A phenylalanine near the start of a helix is the landmark of this site on the bacteriocin-protection protein. A tyrosine and a tryptophan lie nearby, and the surrounding surface is rich in lysine and arginine. The binder is a helical miniprotein of 93 residues. All structures and outcomes here are computed, with none measured in the lab.

Target sequence: MNKTNPKRAGEESEARVPTDLRKALATAPKAKAKWSDLTPIARRDFISWIDSAKQPETRRRRIEKACSMLAAGKRRPCCYSIVSFNLYTALAATPKAKAQWSDLTPIERRDLISWMDSAKQQRKAHKRRIEKACVMLAAGKRRP

Starting binder: MSEEIKEAIEEYIDEKEEELRKLLELIVEIAPELSDEEIEEQFEEFLEAGYDKIVSKLSDKGLSSEEWKEILEYYRKKMQKRLKKLLKEVKSR

Structure prediction before any mutation:
Amino acid sequence: MNKTNPKRAGEESEARVPTDLRKALATAPKAKAKWSDLTPIARRDFISWIDSAKQPETRRRRIEKACSMLAAGKRRPCCYSIVSFNLYTALAATPKAKAQWSDLTPIERRDLISWMDSAKQQRKAHKRRIEKACVMLAAGKRRP
Amino acid sequence: MSEEIKEAIEEYIDEKEEELRKLLELIVEIAPELSDEEIEEQFEEFLEAGYDKIVSKLSDKGLSSEEWKEILEYYRKKMQKRLKKLLKEVKSR
Repeated sequence: MNKTNPKRAGEESEARVPTDLRKALATAPKAKAKWSDLTPIARRDFISWIDSAKQPETRRRRIEKACSMLAAGKRRPCCYSIVSFNLYTALAATPKAKAQWSDLTPIERRDLISWMDSAKQQRKAHKRRIEKACVMLAAGKRRP
Repeated sequence: MSEEIKEAIEEYIDEKEEELRKLLELIVEIAPELSDEEIEEQFEEFLEAGYDKIVSKLSDKGLSSEEWKEILEYYRKKMQKRLKKLLKEVKSR
């Protein structure tokens, strides 16, 4: 019974879809189809991005943008990343890291931001990841 | 909403103006490919931090939920207007 029920993984992912996002997808068929085609990790990334908005107006705009991105075939919110001002500051102070950052693809930048943001709730840990990213980038690497 | 509260909000925004200008210059330098809308979105956490400061500053006034909503909407509107003005200035150099 349990071994033949592939819906459990999909049900867990859909059970965590915020109600306002689910309602918006229901009125956007192309976006809903793309959403259903995403990996669980990609869906989590969209939900995390939407949930990080603290203001209702910002959240509403992110839901609208998510539907637009999905309808256009995007699989990640990679092109709409919020970047820490500490990262902008560190890159401006590190010319080699700044050059490498500018040479990254949007996906590479998004992945690096995501790695740094996993420590975002701890200011000192977040700062250390930003510093490590700049060292890595200055050495010509593209990921931590 | 009282003029005293409006003045406190405007004073806060004025105090933050140079910090905002420096951050906008930085974003335009590092990420020139971002549209104005994308640049403004980078400031949502900055806006929310300002909410916390305003709430803290006015916490002893016994304001209702509706008064708080009005105050925070006024703050958001004024700060976003200031951001747009500063961004235009930074890009017009």

At the start, the binder's Leu23, Ile27, Gln42 and Phe43 gather around that phenylalanine, target Phe85. Binder Leu26, Ile27 and Ile30 lie against target Tyr88, while binder Glu29 and Glu33 form salt bridges with target Lys98 and Arg109. Every mutation below is in the binder, and each variant is compared with the reference, meaning the best design up to that point.

With Glu38→Leu and Glu48→Ala, computed binding goes down. Neither glutamate, both in helix 2, has a steady partner on the target, and the variant cannot be placed with confidence. Removing negative charge near a basic surface might matter, but the contacts offer no explanation.

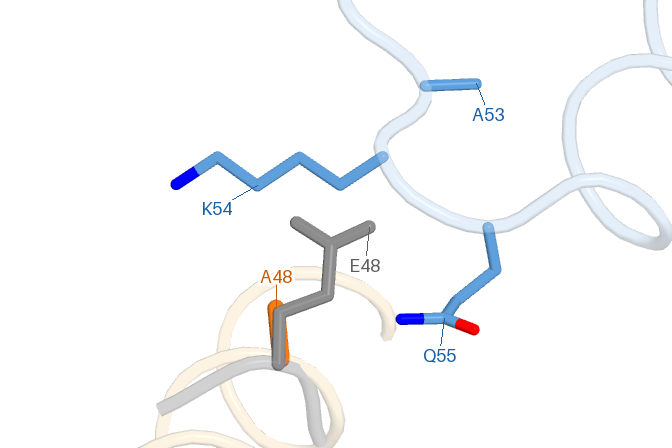
Glu48→Ala, overlaid on the earlier pose near target Ala53, Lys54 and Gln55, with the old side chain gray, the new one orange and target residues blue. Only one of the repeated predictions is pictured each time, with dashes for its possible hydrogen bonds; the discussion ignores those that don't recur across predictions.

Ile30→Phe together with Gln42→Met makes the modelled interaction stronger. In helix 1, Phe30 keeps the isoleucine's contacts with target Tyr88, Leu91, Ala92 and Lys98, and also reaches Trp101, with an accompanying backbone hydrogen bond. Met42, in helix 2, stays on target Phe85 and adds Tyr80. The pose shifts, bringing binder Glu33 against target Pro106 and binder Leu34 against Tyr80, while binder Ile27 leaves Tyr88. A larger ring plausibly fills this aromatic patch better, though the two mutations share the credit. Both go into the new reference.

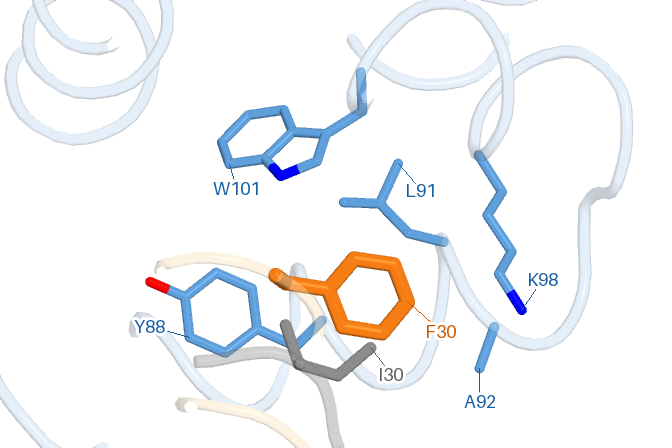
Ile30→Phe with target Tyr88, Leu91, Ala92, Lys98 and Trp101.

Predicted affinity is much lower for Leu23→Gln plus Leu26→Ile. In the reference, these helix 1 leucines rest on target Phe85 and Tyr88, respectively; the variant has no reliable binding mode. Glutamine brings a polar amide to a greasy contact, and isoleucine branches closer to the backbone than leucine. Either could spoil the fit.

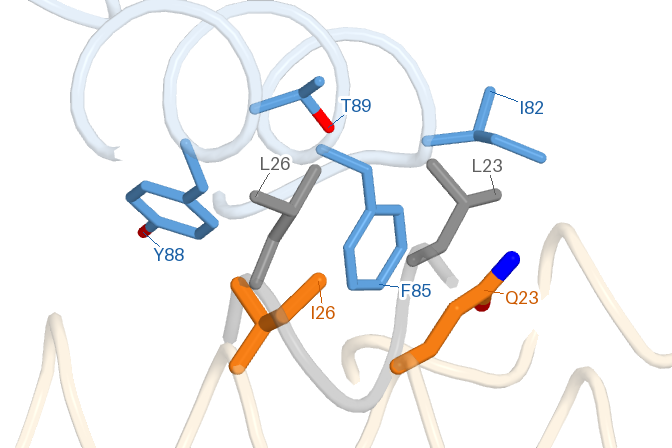
Leu23→Gln and Leu26→Ile beside target Ile82, Phe85, Tyr88 and Thr89.

Leu72→Phe leaves computed binding essentially unchanged. Neither side chain at this helix 3 position makes lasting contact with the target, so the ring seems to have nothing to work with in this pose. The reference keeps its leucine.

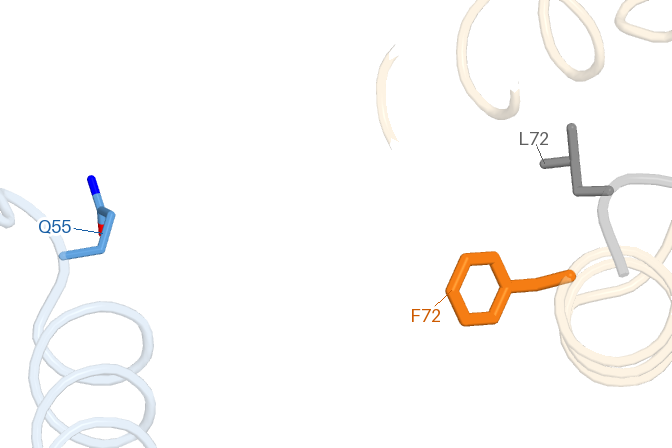
Leu72→Phe, shown with target Gln55.

Pro32→Phe is predicted to destabilize the complex. The proline, in the loop after helix 1, only grazes target Arg109, and with phenylalanine the pose becomes uncertain. Since proline restricts the backbone, it may be shaping the loop between binder Phe30 and Glu33.

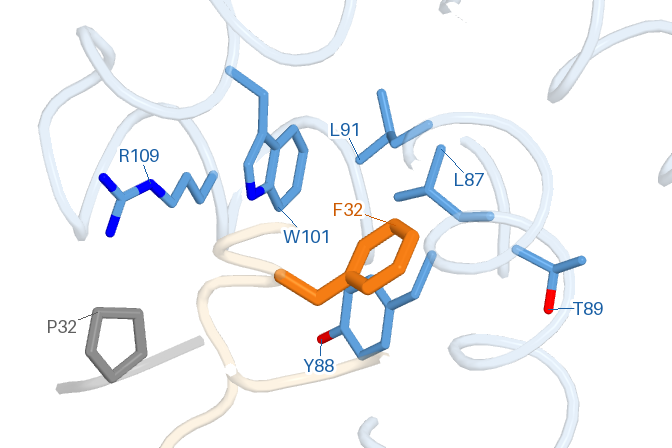
Pro32→Phe, superimposed on the earlier pose, near target Tyr88, Leu91, Trp101 and Arg109.

The pair Pro32→Trp and Glu33→Trp is computed to be unfavorable. Both tryptophans lie against target Arg109, but Glu33's salt bridge to that arginine and its contact with Pro106 disappear. The binder moves, its Ala31 meeting target Tyr88 while its Leu34 and Met42 lose target Tyr80. Aromatic rings can stack well on arginine, yet here that apparently fails to make up for losing the charge pair, the proline or both.

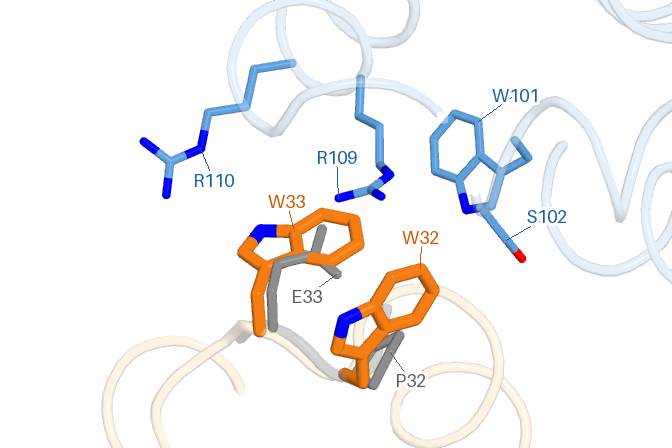
Pro32→Trp and Glu33→Trp near target Trp101, Arg109 and Arg110, with the old binder overlaid on the new pose.

Glu33→Asp makes no appreciable difference to predicted affinity. The shorter acid retains target Pro106 and the Arg109 salt bridge, and also pairs with Arg110. Either acid seems to serve, and an extra salt bridge need not add anything, perhaps because exposed charges are already well solvated. Glu33 stays in the reference.

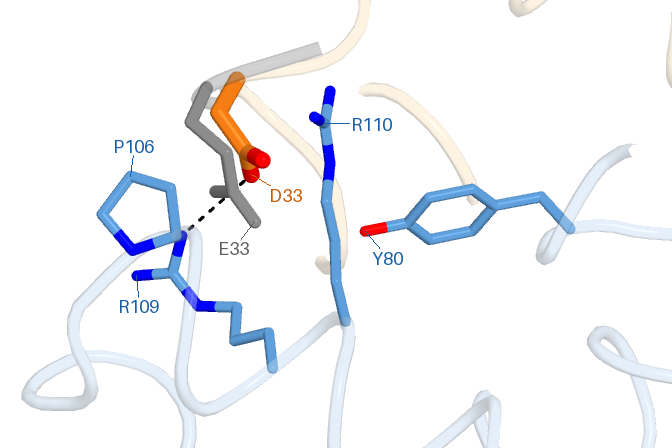
Glu33→Asp with target Tyr80, Pro106, Arg109 and Arg110.

With Leu26→Glu, the modelled interaction gets far weaker. The leucine's packing against target Tyr88 gives way to a complex with no trustworthy pose. This single mutation shows that position 26 is sensitive in its own right, probably because a carboxylate is costly to bury against an aromatic ring.

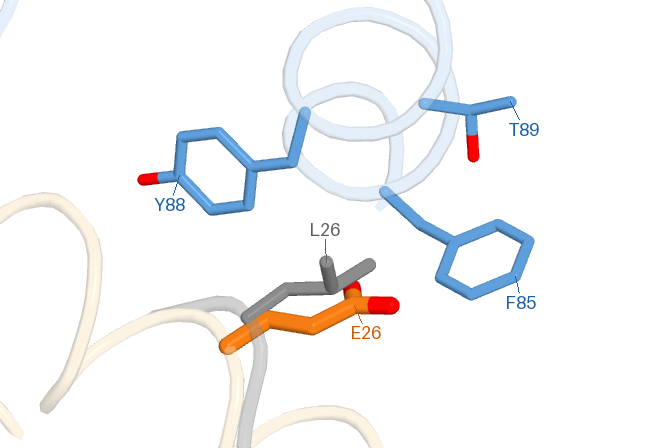
Leu26→Glu next to target Phe85, Tyr88 and Thr89.

Computed binding drops sharply with Phe30→Glu and Asp52→Thr. Phe30 sits among target Tyr88, Leu91, Ala92, Lys98 and Trp101, whereas Asp52, in helix 2, merely brushes target Lys54. No dependable pose remains. Putting a charge in the hydrophobic patch is the likelier cause, although the variant does not separate the two mutations.

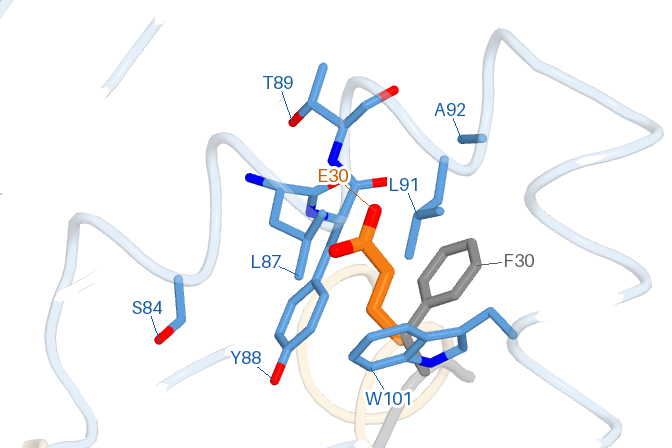
Phe30→Glu, overlaid on the earlier pose, among target Tyr88, Leu91, Ala92 and Trp101.

Leu26→Val with Met42→Trp is predicted to destabilize the complex severely. The reference has Leu26 on target Tyr88 and Met42 on target Tyr80 and Phe85, but the variant finds no convincing placement. Valine may be too short to reach its partner, and tryptophan too bulky for the space a flexible methionine occupies.

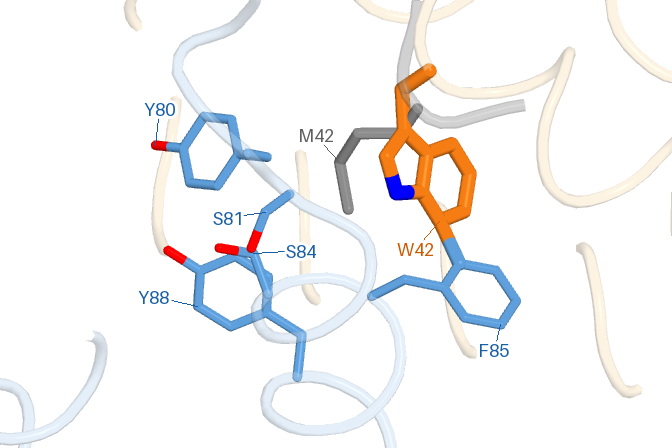
Met42→Trp near target Tyr80, Ser81, Ser84, Phe85 and Tyr88.

For Glu48→Asp, predicted affinity is higher. In the current pose, this helix 2 glutamate touches target Thr58 and forms a salt bridge with Arg62. Aspartate preserves both and engages Arg61 as well, while binder Asp52 gains a hydrogen bond to target Gln55. The shorter side chain appears to hold the charge in a better spot for this pair of arginines. Asp48 joins the reference.

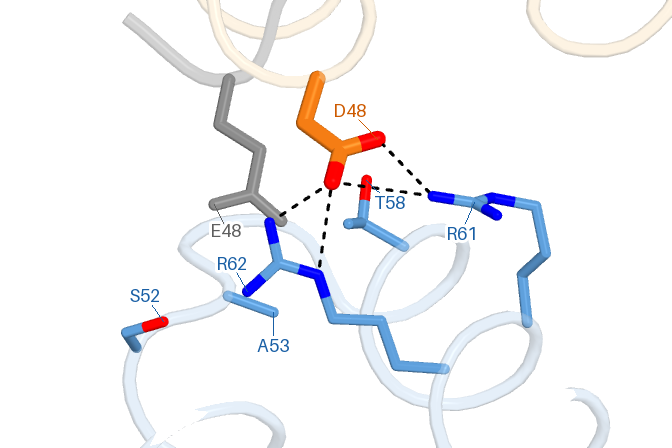
Glu48→Asp with target Thr58, Arg61 and Arg62.

Asp52→Asn weakens the modelled interaction. The amide still hydrogen-bonds to target Gln55 but no longer rests against Lys54. Binder Asp48 also loses its bridge to target Arg62, which pairs with binder Glu41 as that residue reaches target Trp49, and binder Val55 comes off Gln55. With so little change in shape, the result suggests that the negative charge helps seat helix 2.

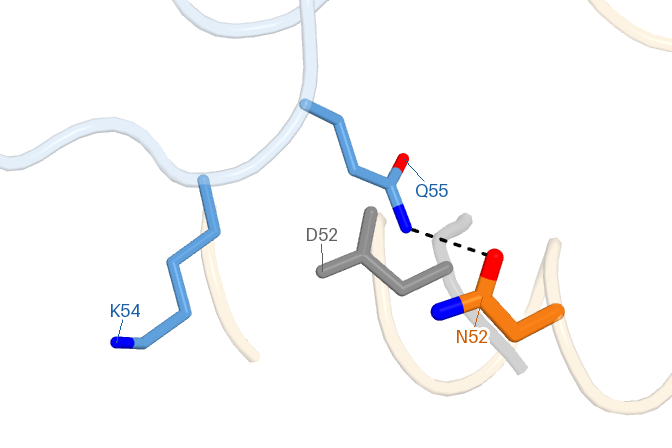
Asp52→Asn beside target Lys54 and Gln55.

Glu41→His is computed to be strongly unfavorable. The glutamate, in helix 2, hardly reaches target Lys65, while histidine nestles against target Trp49, Met69, Pro77 and Cys78 and hydrogen-bonds to the Pro77 backbone. New polar contacts also link binder Glu33 to target Tyr80 and binder Glu38 to target Lys74. However, binder Asp52 and Val55 lose their hold on the target's Lys54–Gln55 loop, and binder Glu73 ends up near target Glu57, a like charge. The local gains seem to come at the expense of the wider fit.

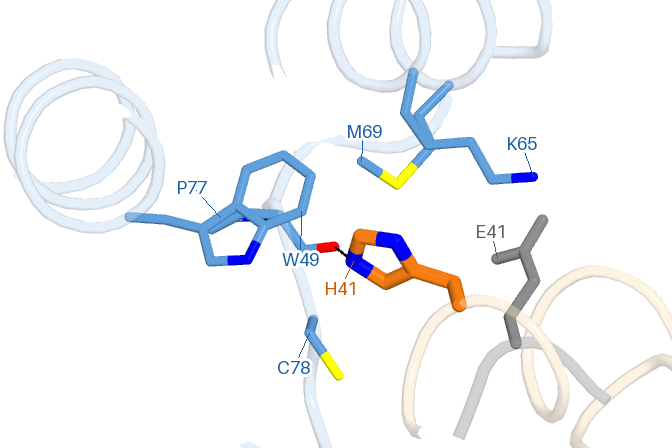
Glu41→His with target Trp49, Lys65, Met69, Pro77 and Cys78.

Combining Glu33→Lys and Glu45→Tyr lowers computed binding. Lys33 gives up target Pro106 and Arg109, as one would expect when an acid facing arginine turns positive. Tyr45 replaces a glutamate that only skims the target and lands on Phe85, but in the shifted pose binder Met42 and Phe43 leave that ring, and Phe30 loses its backbone hydrogen bond to target Trp101. New contacts from binder Glu44 to target Lys65 and binder Asp48 to target Trp49 evidently do not compensate. Either mutation could be responsible.

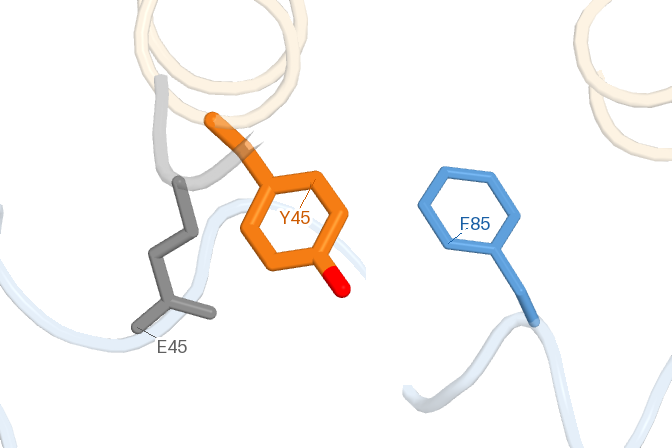
Glu45→Tyr beside target Phe85, with the old binder superimposed on the new pose.

Leu23→Met plus Met42→Gln is predicted to stabilize the complex. Met23 takes over the leucine's contact with target Phe85. Position 42, back to its original glutamine, trades target Tyr80 and Phe85 for Ile82 and Val83, and hydrogen-bonds to the Ile82 backbone. Binder Leu26 now reaches Phe85 and binder Leu34 meets Ile82, while binder Phe43 leaves Phe85. An amide suits a loop with an available backbone partner, and methionine may adapt more easily to the ring, but their contributions cannot be separated. The reference takes both.

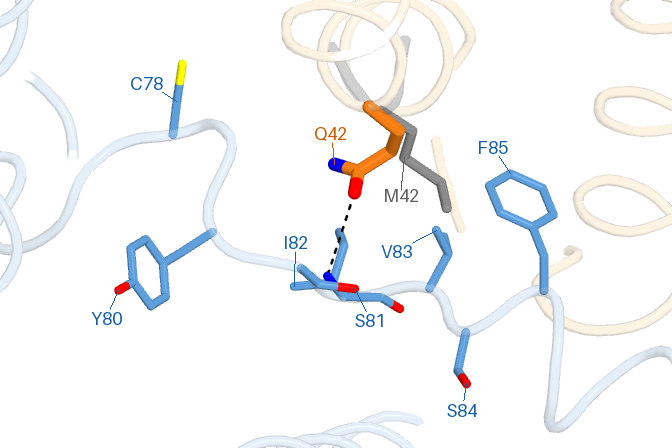
Met42→Gln along the target stretch from Cys78 to Phe85, including Ile82 and Val83.

On this updated reference, Leu72→Phe raises computed binding. Leu72 now touches target Glu57, and the phenylalanine extends that contact to Thr58 and Arg61, whose side chains offer nonpolar surface for a ring to lie on. The same mutation was neutral earlier, so its value seems to depend on the intervening changes having brought helix 3 within reach. Phe72 is carried forward.

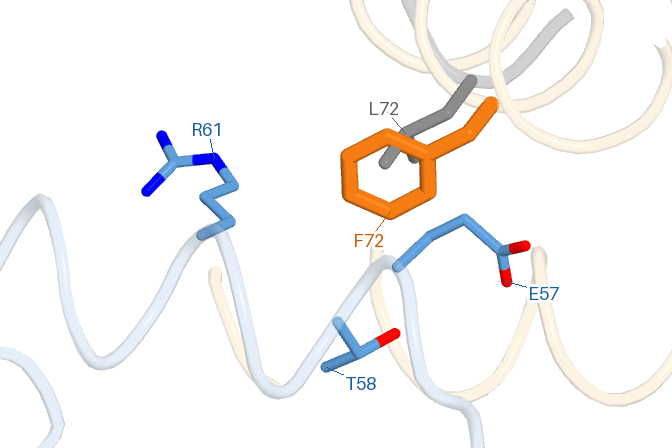
Leu72→Phe against target Glu57, Thr58 and Arg61.

Gln42→Ile and Tyr51→Lys together give a much lower predicted affinity. Isoleucine has no side-chain hydrogen bond to offer the target's Ile82 backbone and settles on Cys78, Tyr80 and Ser81. Tyr51, in helix 2, lies on target Gln55 and Glu57 and hydrogen-bonds to the latter; lysine makes a salt bridge with Glu57 but sits close to the positive Arg61. The pose shifts, and despite some new contacts, binder Ile27, Leu34 and Asp52 part from target Val83, Ile82 and Lys54, respectively. Both mutations plausibly contribute.

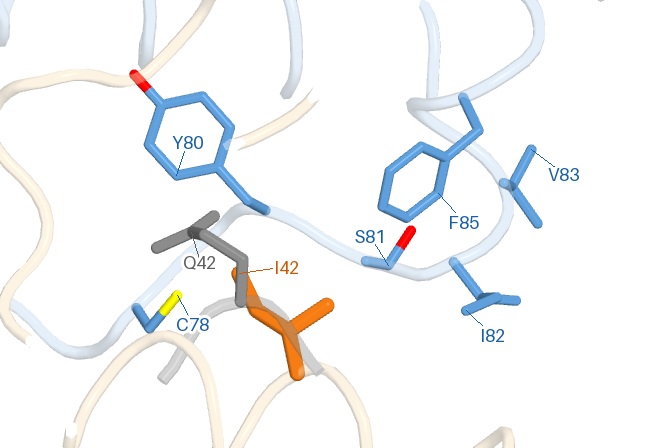
Gln42→Ile near target Cys78, Tyr80, Ser81, Ile82, Val83 and Phe85.

The best design overall carries Leu23→Met, Ile30→Phe, Glu48→Asp and Leu72→Phe, with Gln42 as it was at the start. Its computed binding is far stronger than the starting binder's, and its interface is modelled with confidence.

Final binder: MSEEIKEAIEEYIDEKEEELRKMLELIVEFAPELSDEEIEEQFEEFLDAGYDKIVSKLSDKGLSSEEWKEIFEYYRKKMQKRLKKLLKEVKSR

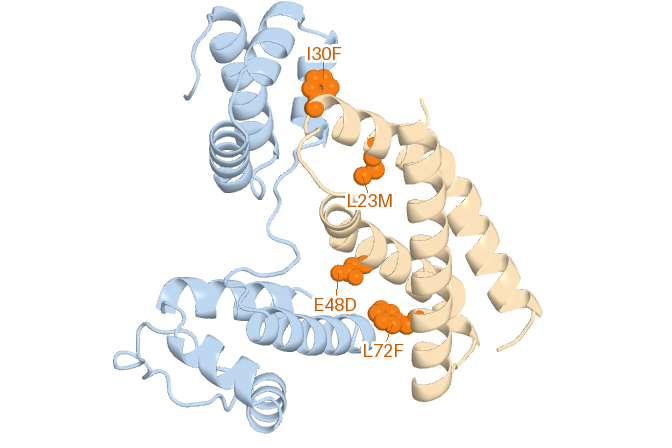
The whole final complex, with the target pale blue, the binder pale orange and the side chains that differ from the start as orange spheres.

For this target, the predictions favor a nonpolar face on binder helix 1, with Met23, Leu26 and Ile27 around target Phe85 and Tyr88, and an aromatic ring at position 30 reaching Trp101. In the following loop they favor keeping Pro32, with either acid at 33 facing target Arg109. Binder Leu34 and Gln42 hold the target's Ile82 region, the glutamine through a hydrogen bond to its backbone.

On the other side of the interface, the modelled preference is for aspartates at binder positions 48 and 52, facing the target's Arg61–Arg62 pair and Lys54–Gln55 loop. Binder Tyr51 is best left against target Glu57, and phenylalanine at 72 helps once helix 3 is close enough to lie on Thr58 and Arg61.

The predictions argue against acids at 26 or 30, a polar residue at 23, shorter or beta-branched replacements for Leu26, bulky rings at 32 or 42, and loss of the negative charge at 33 or 52, though several of these were only tried in pairs. They also disfavor histidine at 41, where new local contacts come with the loss of established ones farther along the helix.